Fitting an antibody to a helical patch on ribosomal protein bS16

How does an antibody grip a surface where oily side chains sit right beside charged ones? The site in question, on small ribosomal subunit protein bS16 from Wigglesworthia glossinidia brevipalpis, centres on a helix that mixes leucine, tryptophan and methionine with aspartate, arginine and lysine. A binder has to cover the first group without stranding the second away from water. All the structures and binding effects here come from a prediction model, not from laboratory measurement.

The target sequence: MVIIRLSRKGSKNKPFYQIVASDNRKPRDGKFIEKLGFFNPISIEKSKKIFIKTDRINLWMSKGAKLSDRVKNLLHKYKK

The starting antibody Fv: VH: EVQLVQSGAEVKKPGESLKISCKGSGYTFTDYVIGWVRQMPGKGLEWMGDILPKYDVKTYSEKFKVQVTISADKSISTAYLQWSSLKASDTAMYYCARMDYLRNGDNILAFNYWGQGTLVTVSS VL: DIVMTQTPLSLSVTPGQPASISCRSSQSLLFFFGNTFLHWYLQKPGQSPQLLIYKVSNRASGVPDRFSGSGSGTDFTLKISRVEAEDVGVYYCSQEYFASLTFGQGTKVEIK

Numbering runs sequentially along each chain. Antibody residues always carry VH or VL, and residues without that label belong to the target. Each round alters the parent, meaning the best design so far.

Round 1 combines VH p.Asn107Met with VL p.Ala99Leu. The asparagine, in CDR-H3, touches Asn58 and hydrogen bonds to the Asp55 backbone. The alanine, in CDR-L3, rests on Lys63 and shares a backbone hydrogen bond with Ser62. Against the target, the pair makes for a worse predicted binder, and the parent stays. No reliable pose emerges, perhaps because a polar contact is lost or the leucine crowds the helix.

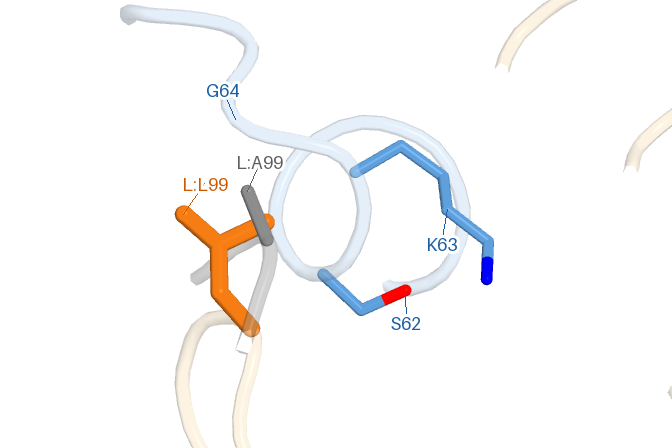
VL p.Ala99Leu beside Ser62, Lys63 and Gly64, with the old side chain gray, the new one orange and target residues blue. Only one of the repeated predictions is pictured each time, with dashes for its possible hydrogen bonds; some don't hold up in repeat predictions, and the text doesn't count them.

Round 2 tries VH p.Tyr101Glu and VL p.Phe32Leu. The CDR-H3 tyrosine hydrogen bonds to Arg56 and leans on Leu59, while the CDR-L1 phenylalanine touches Met61 and Leu67. What these changes produce is tighter predicted binding, and both carry forward. The glutamate forms a salt bridge with Arg56, though close to the like-charged Asp55. The leucine keeps Met61, and VH Met99 leaves Lys63. Either the charge pair or the slimmer side chain could explain the gain.

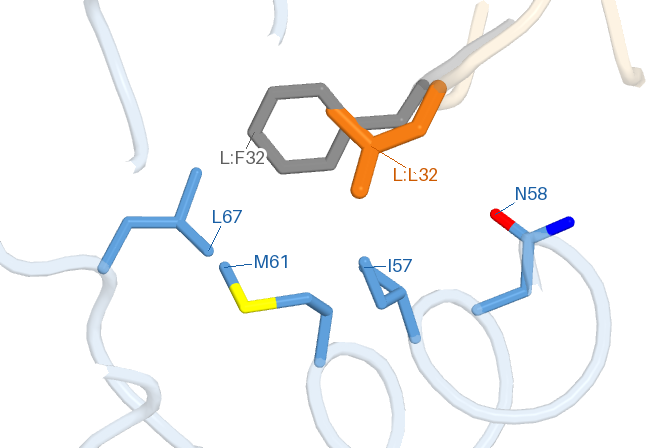
VL p.Phe32Leu with Ile57, Asn58, Met61 and Leu67.

Round 3 makes VL p.Leu32Gln and VL p.Phe33Ser. The leucine touches Met61, and the phenylalanine nestles among Thr54, Ile57, Asn58, Leu75 and Lys79. This mutant is expected to bind far less avidly than the parent and is dropped. The model cannot place it with confidence, probably because polar side chains make poor cover for this partly oily surface.

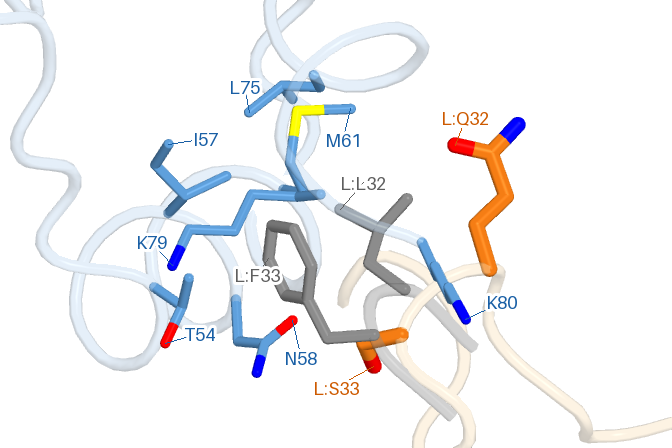
VL p.Leu32Gln and VL p.Phe33Ser laid onto the parent's pose, near Ile57, Met61 and Leu75.

Round 4 pairs VH p.Tyr55His with VL p.Leu32Asn. The tyrosine, in CDR-H2, lies against Ile33 and Trp60, and the leucine against Met61. The pair makes for a far worse predicted binder, so the parent stands. There is no dependable pose to inspect, but both replacements are more polar and may give up hydrophobic contact.

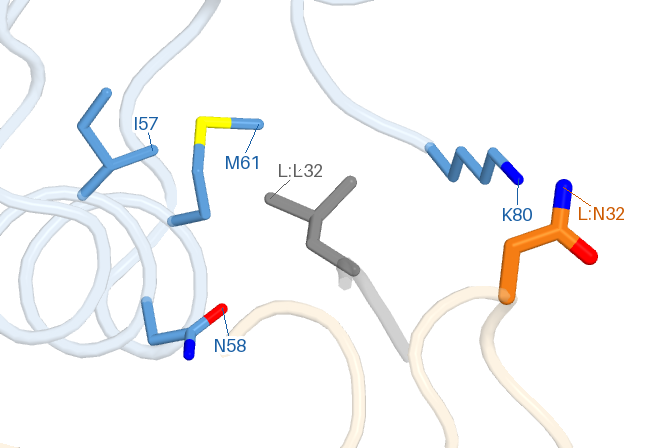
VL p.Leu32Asn laid onto the parent's pose, near Ile57, Asn58, Met61 and Lys80.

Round 5 repeats VH p.Tyr55His, at the Ile33 and Trp60 contact, alongside VL p.Phe31Asp, which replaces a ring touching Asn58, Met61 and Ser62. What results is much weaker computed binding, and neither change is kept. The complex has no well-defined arrangement. A charge beside Met61 could be costly, although the histidine shared with round 4 is also suspect.

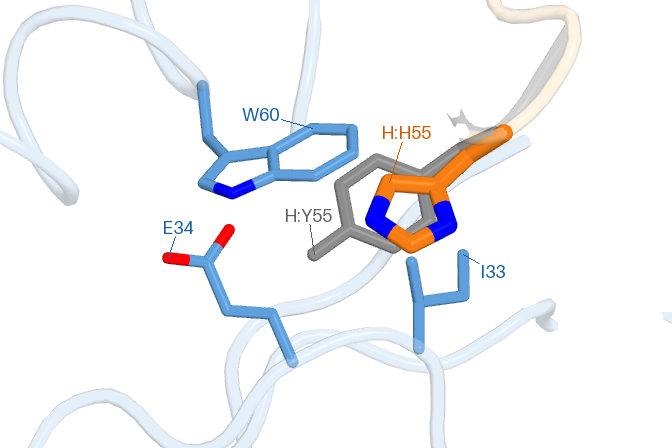
VH p.Tyr55His laid onto the parent's pose, near Ile33, Glu34 and Trp60.

Round 6 brings VH p.Leu102Lys and VL p.Glu96His. In the parent, this CDR-H3 leucine has no lasting contact, while the CDR-L3 glutamate hydrogen bonds to Ser62 and pairs with Lys63. The mutant is predicted to bind more avidly than the parent and replaces it. The lysine meets Asp55, the histidine rests on Ser62, and VH Val57 reaches Lys63. Meanwhile Ser62 loses its contact with VL Phe31 and its backbone bond to VL Ala99. A positive charge near Asp55 may help, and the lost salt bridge may be affordable because VH Asp50 also pairs with Lys63.

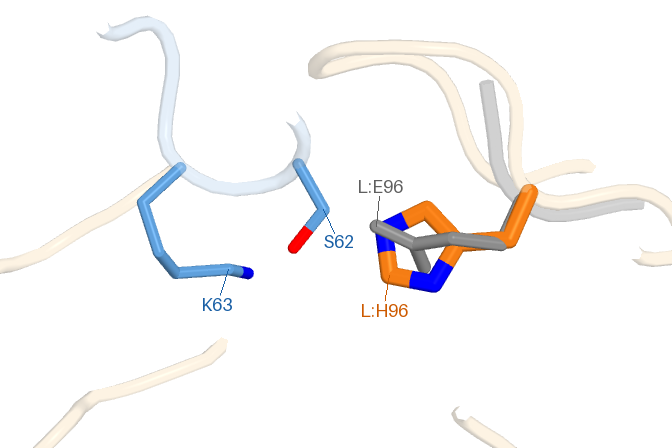
VL p.Glu96His with Ser62 and Lys63.

Round 7 tests VH p.Leu109Ile and VL p.Phe33Glu. The CDR-H3 leucine covers Asn58 and Leu59, and the phenylalanine fills the niche around Ile57 and Leu75. Against the target, this makes for a far worse modelled binder, which is set aside. No trustworthy pose is found. Putting a carboxylate among hydrophobic side chains is a likely cost.

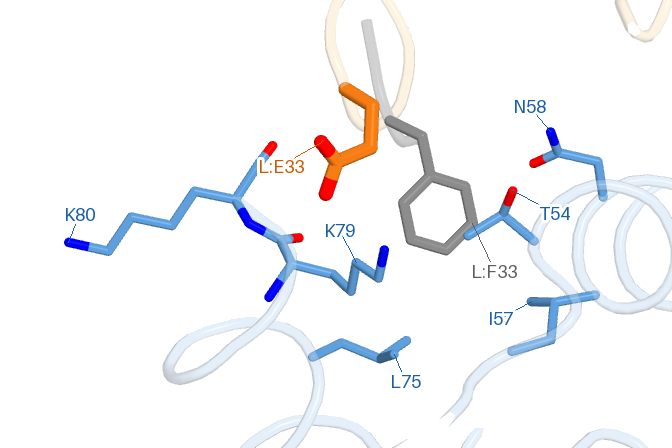
VL p.Phe33Glu laid onto the parent's pose, near Thr54, Ile57, Leu75 and Lys79.

Round 8 joins the reversion VL p.His96Glu to VL p.Phe98Ser. The histidine touches Ser62 and the phenylalanine Met61. What they produce is far weaker predicted binding, and the parent remains. The glutamate regains its salt bridge with Lys63, but the serine only grazes Met61 and Ser62, and VH Val57 loses Lys63. Uncovering the methionine plausibly matters, though the reversion may contribute.

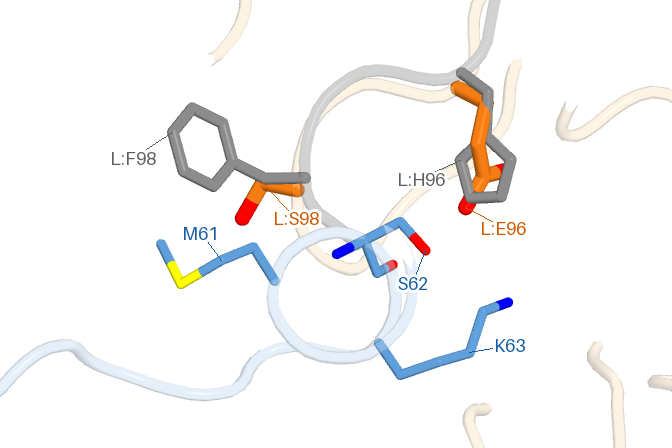
VL p.His96Glu and VL p.Phe98Ser with Met61, Ser62 and Lys63.

Round 9 combines VH p.Tyr55Phe, at Ile33 and Trp60, with VH p.Leu109Ile, at Asn58 and Leu59. The mutant is expected to bind less avidly than the parent and goes no further. The phenylalanine keeps the tyrosine's partners and adds Glu34, while the isoleucine trades Leu59 for Ser62. VL His96 gains a hydrogen bond to the Ser62 backbone, and VH Val57 leaves Lys63. Losing either the Leu59 contact or the tyrosine hydroxyl could be responsible.

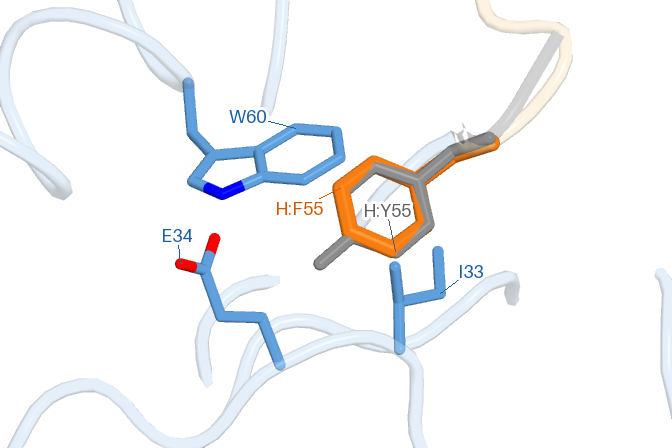
VH p.Tyr55Phe with Ile33, Glu34 and Trp60.

Round 10 introduces VH p.Glu101Trp and VL p.Ala99Thr. The glutamate pairs with Arg56, and the alanine just brushes Met61, Ser62 and Gly64. Together the changes make for a far worse predicted binder and are discarded. The model settles on no clear pose. Both side chains grow, so crowding is one possibility.

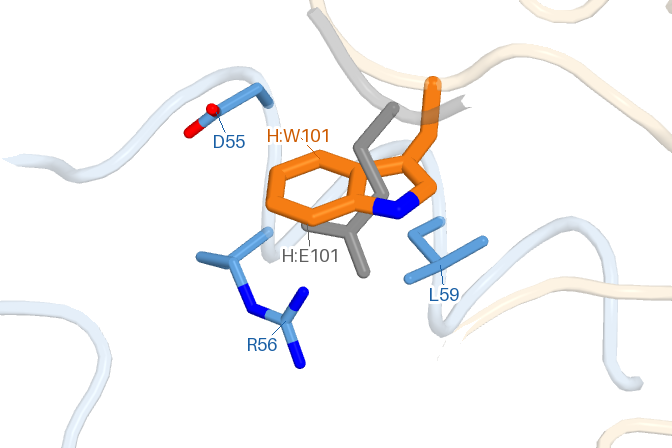
VH p.Glu101Trp with Asp55, Arg56 and Leu59.

Round 11 applies VH p.Tyr55Arg and VL p.Phe33Leu, replacing the ring on Ile33 and Trp60 and the ring by Ile57 and Leu75. What follows is much weaker modelled binding, leaving the parent in place. Placement is again uncertain. Arginine may suit the hydrophobic patch poorly, and leucine may be too small for the phenylalanine's niche.

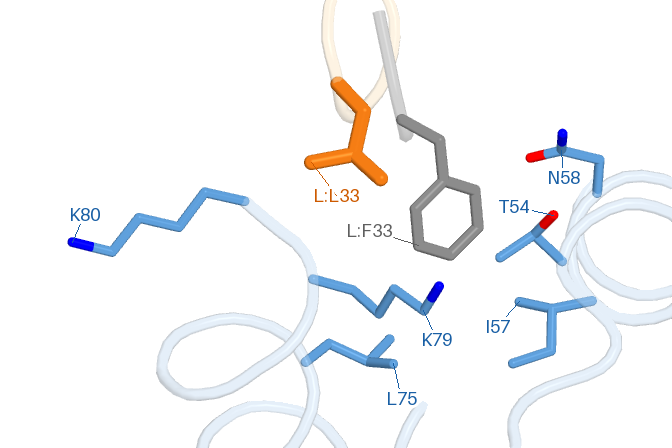
VL p.Phe33Leu laid onto the parent's pose, near Thr54, Ile57, Leu75 and Lys79.

Round 12 makes VH p.Asn107Arg and VL p.Phe37Asn. In this parent the asparagine touches Asp55 and hydrogen bonds to Asn58, which the CDR-L1 phenylalanine also contacts. The mutant is computed to bind far less avidly and is dropped. The arginine keeps only Asp55, and VL Asn37 finds no stable partner. Both positions let go of Asn58, suggesting that enclosing it matters.

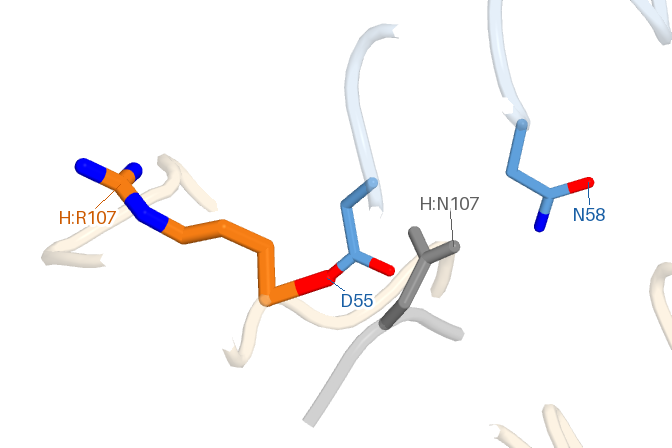
VH p.Asn107Arg with Asp55 and Asn58.

Round 13 tries VH p.Asp50Ser and VL p.Leu32Ile. The CDR-H2 aspartate forms a salt bridge with Lys63, and the leucine touches Met61. Against the target, the pair makes for a worse predicted binder, and the parent stays. The antibody adopts a different pose, with the serine out of contact and the isoleucine on Tyr78. The salt bridge may help set the antibody's orientation.

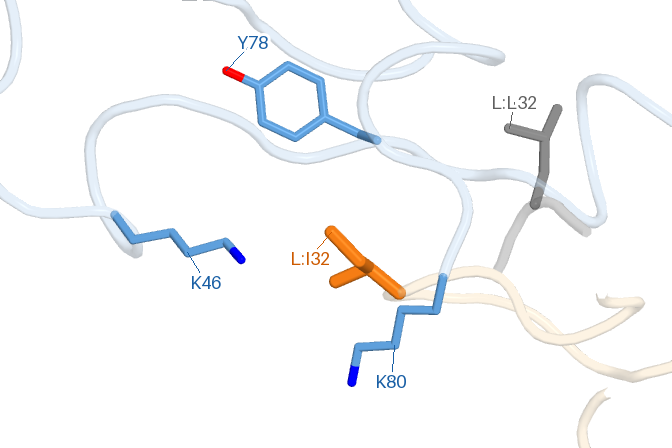
VL p.Leu32Ile near Lys46, Tyr78 and Lys80, with the parent laid onto the variant's pose.

Round 14 pairs VH p.Tyr55Asp with VL p.Phe37Asn. The tyrosine lies on Ile33 and Trp60, and the phenylalanine on Asn58. What this produces is far weaker computed binding, so neither is retained. No convincing pose appears. Short polar side chains probably cannot supply the broad surface of a ring.

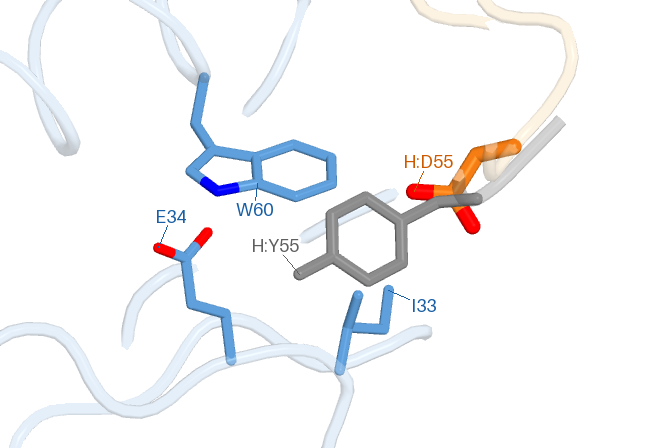
VH p.Tyr55Asp with Ile33, Glu34 and Trp60.

Round 15 combines the reversion VH p.Glu101Tyr with VH p.Asn107Ser. The glutamate pairs with Arg56, while the asparagine touches Asp55 and hydrogen bonds to Asn58. This mutant is predicted to bind more avidly and becomes the parent. The tyrosine spreads across Asp55, Arg56 and Leu59, and the smaller serine preserves both the Asp55 contact and the Asn58 hydrogen bond. Tyrosine and glutamate have now each arrived in an improved design, so the preference may depend on their neighbours, or the accompanying changes may supply the gains.

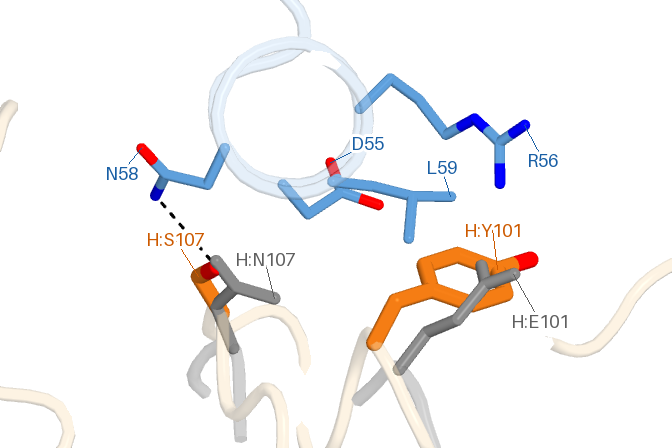
VH p.Glu101Tyr and VH p.Asn107Ser with Asp55, Arg56, Asn58 and Leu59.

Round 16 tests VH p.Leu52Ile and VH p.Leu109Ile. The first leucine, in CDR-H2, only skims Leu59, while the second covers Asn58 and Leu59. The pair makes for a worse modelled binder and is not kept. VH Ile52 reaches Trp60 and Lys63, and VL Ala99 recovers its backbone bond with Ser62. However, VH Ile109 loses Leu59, VH Val57 loses Lys63 and VH Tyr101 loses Asp55. As in round 9, isoleucine's branching near the backbone may keep it from reaching Leu59.

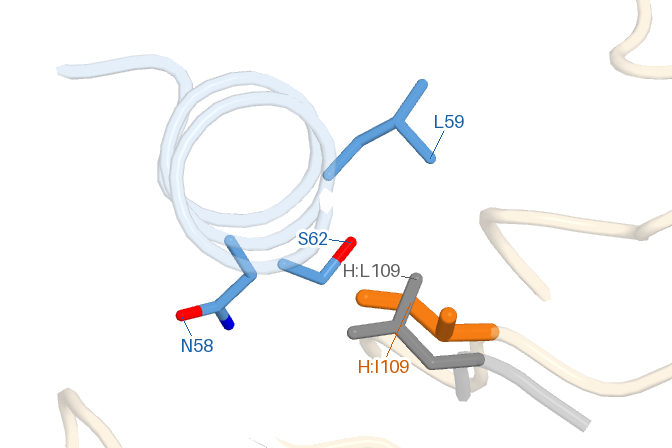
VH p.Leu109Ile with Asn58, Leu59 and Ser62.

The best design is the one from round 15, which differs from the start by VH p.Leu102Lys, VH p.Asn107Ser, VL p.Phe32Leu and VL p.Glu96His. It is predicted to bind far better than the start, with moderate confidence in the modelled interface.

Its sequence: VH: EVQLVQSGAEVKKPGESLKISCKGSGYTFTDYVIGWVRQMPGKGLEWMGDILPKYDVKTYSEKFKVQVTISADKSISTAYLQWSSLKASDTAMYYCARMDYKRNGDSILAFNYWGQGTLVTVSS VL: DIVMTQTPLSLSVTPGQPASISCRSSQSLLFLFGNTFLHWYLQKPGQSPQLLIYKVSNRASGVPDRFSGSGSGTDFTLKISRVEAEDVGVYYCSQHYFASLTFGQGTKVEIK

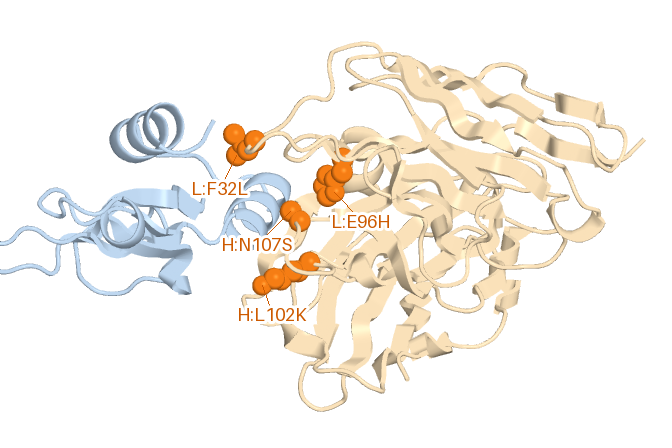
The whole final complex, with the target pale blue, the antibody pale orange and side chains that differ from the start as orange spheres.

So what does this target want? Because the changes come in pairs, each position's preference is an inference. The predictions favor aromatic cover: VH Tyr55 on Ile33 and Trp60, VL Phe33 by Ile57 and Leu75, VL Phe31 and VL Phe98 on Met61, and VL Phe37 on Asn58. Aliphatic side chains fill in, with VH Leu109 on Leu59 and VH Val33 and VH Val57 along Lys63. For the polar residues, they favor an acid at VH 50 for Lys63, a small hydrogen-bonding residue at VH 107 for Asn58, and the combination of VH Lys102 by Asp55 with VL His96 by Ser62. VH 101 accommodates tyrosine or glutamate beside Arg56.

The predictions argue against enlarging VL Ala99, putting a long side chain at VH 107, or swapping VH Leu109 for isoleucine. Above all, they disfavor trading the rings of that aromatic cover for polar or charged side chains.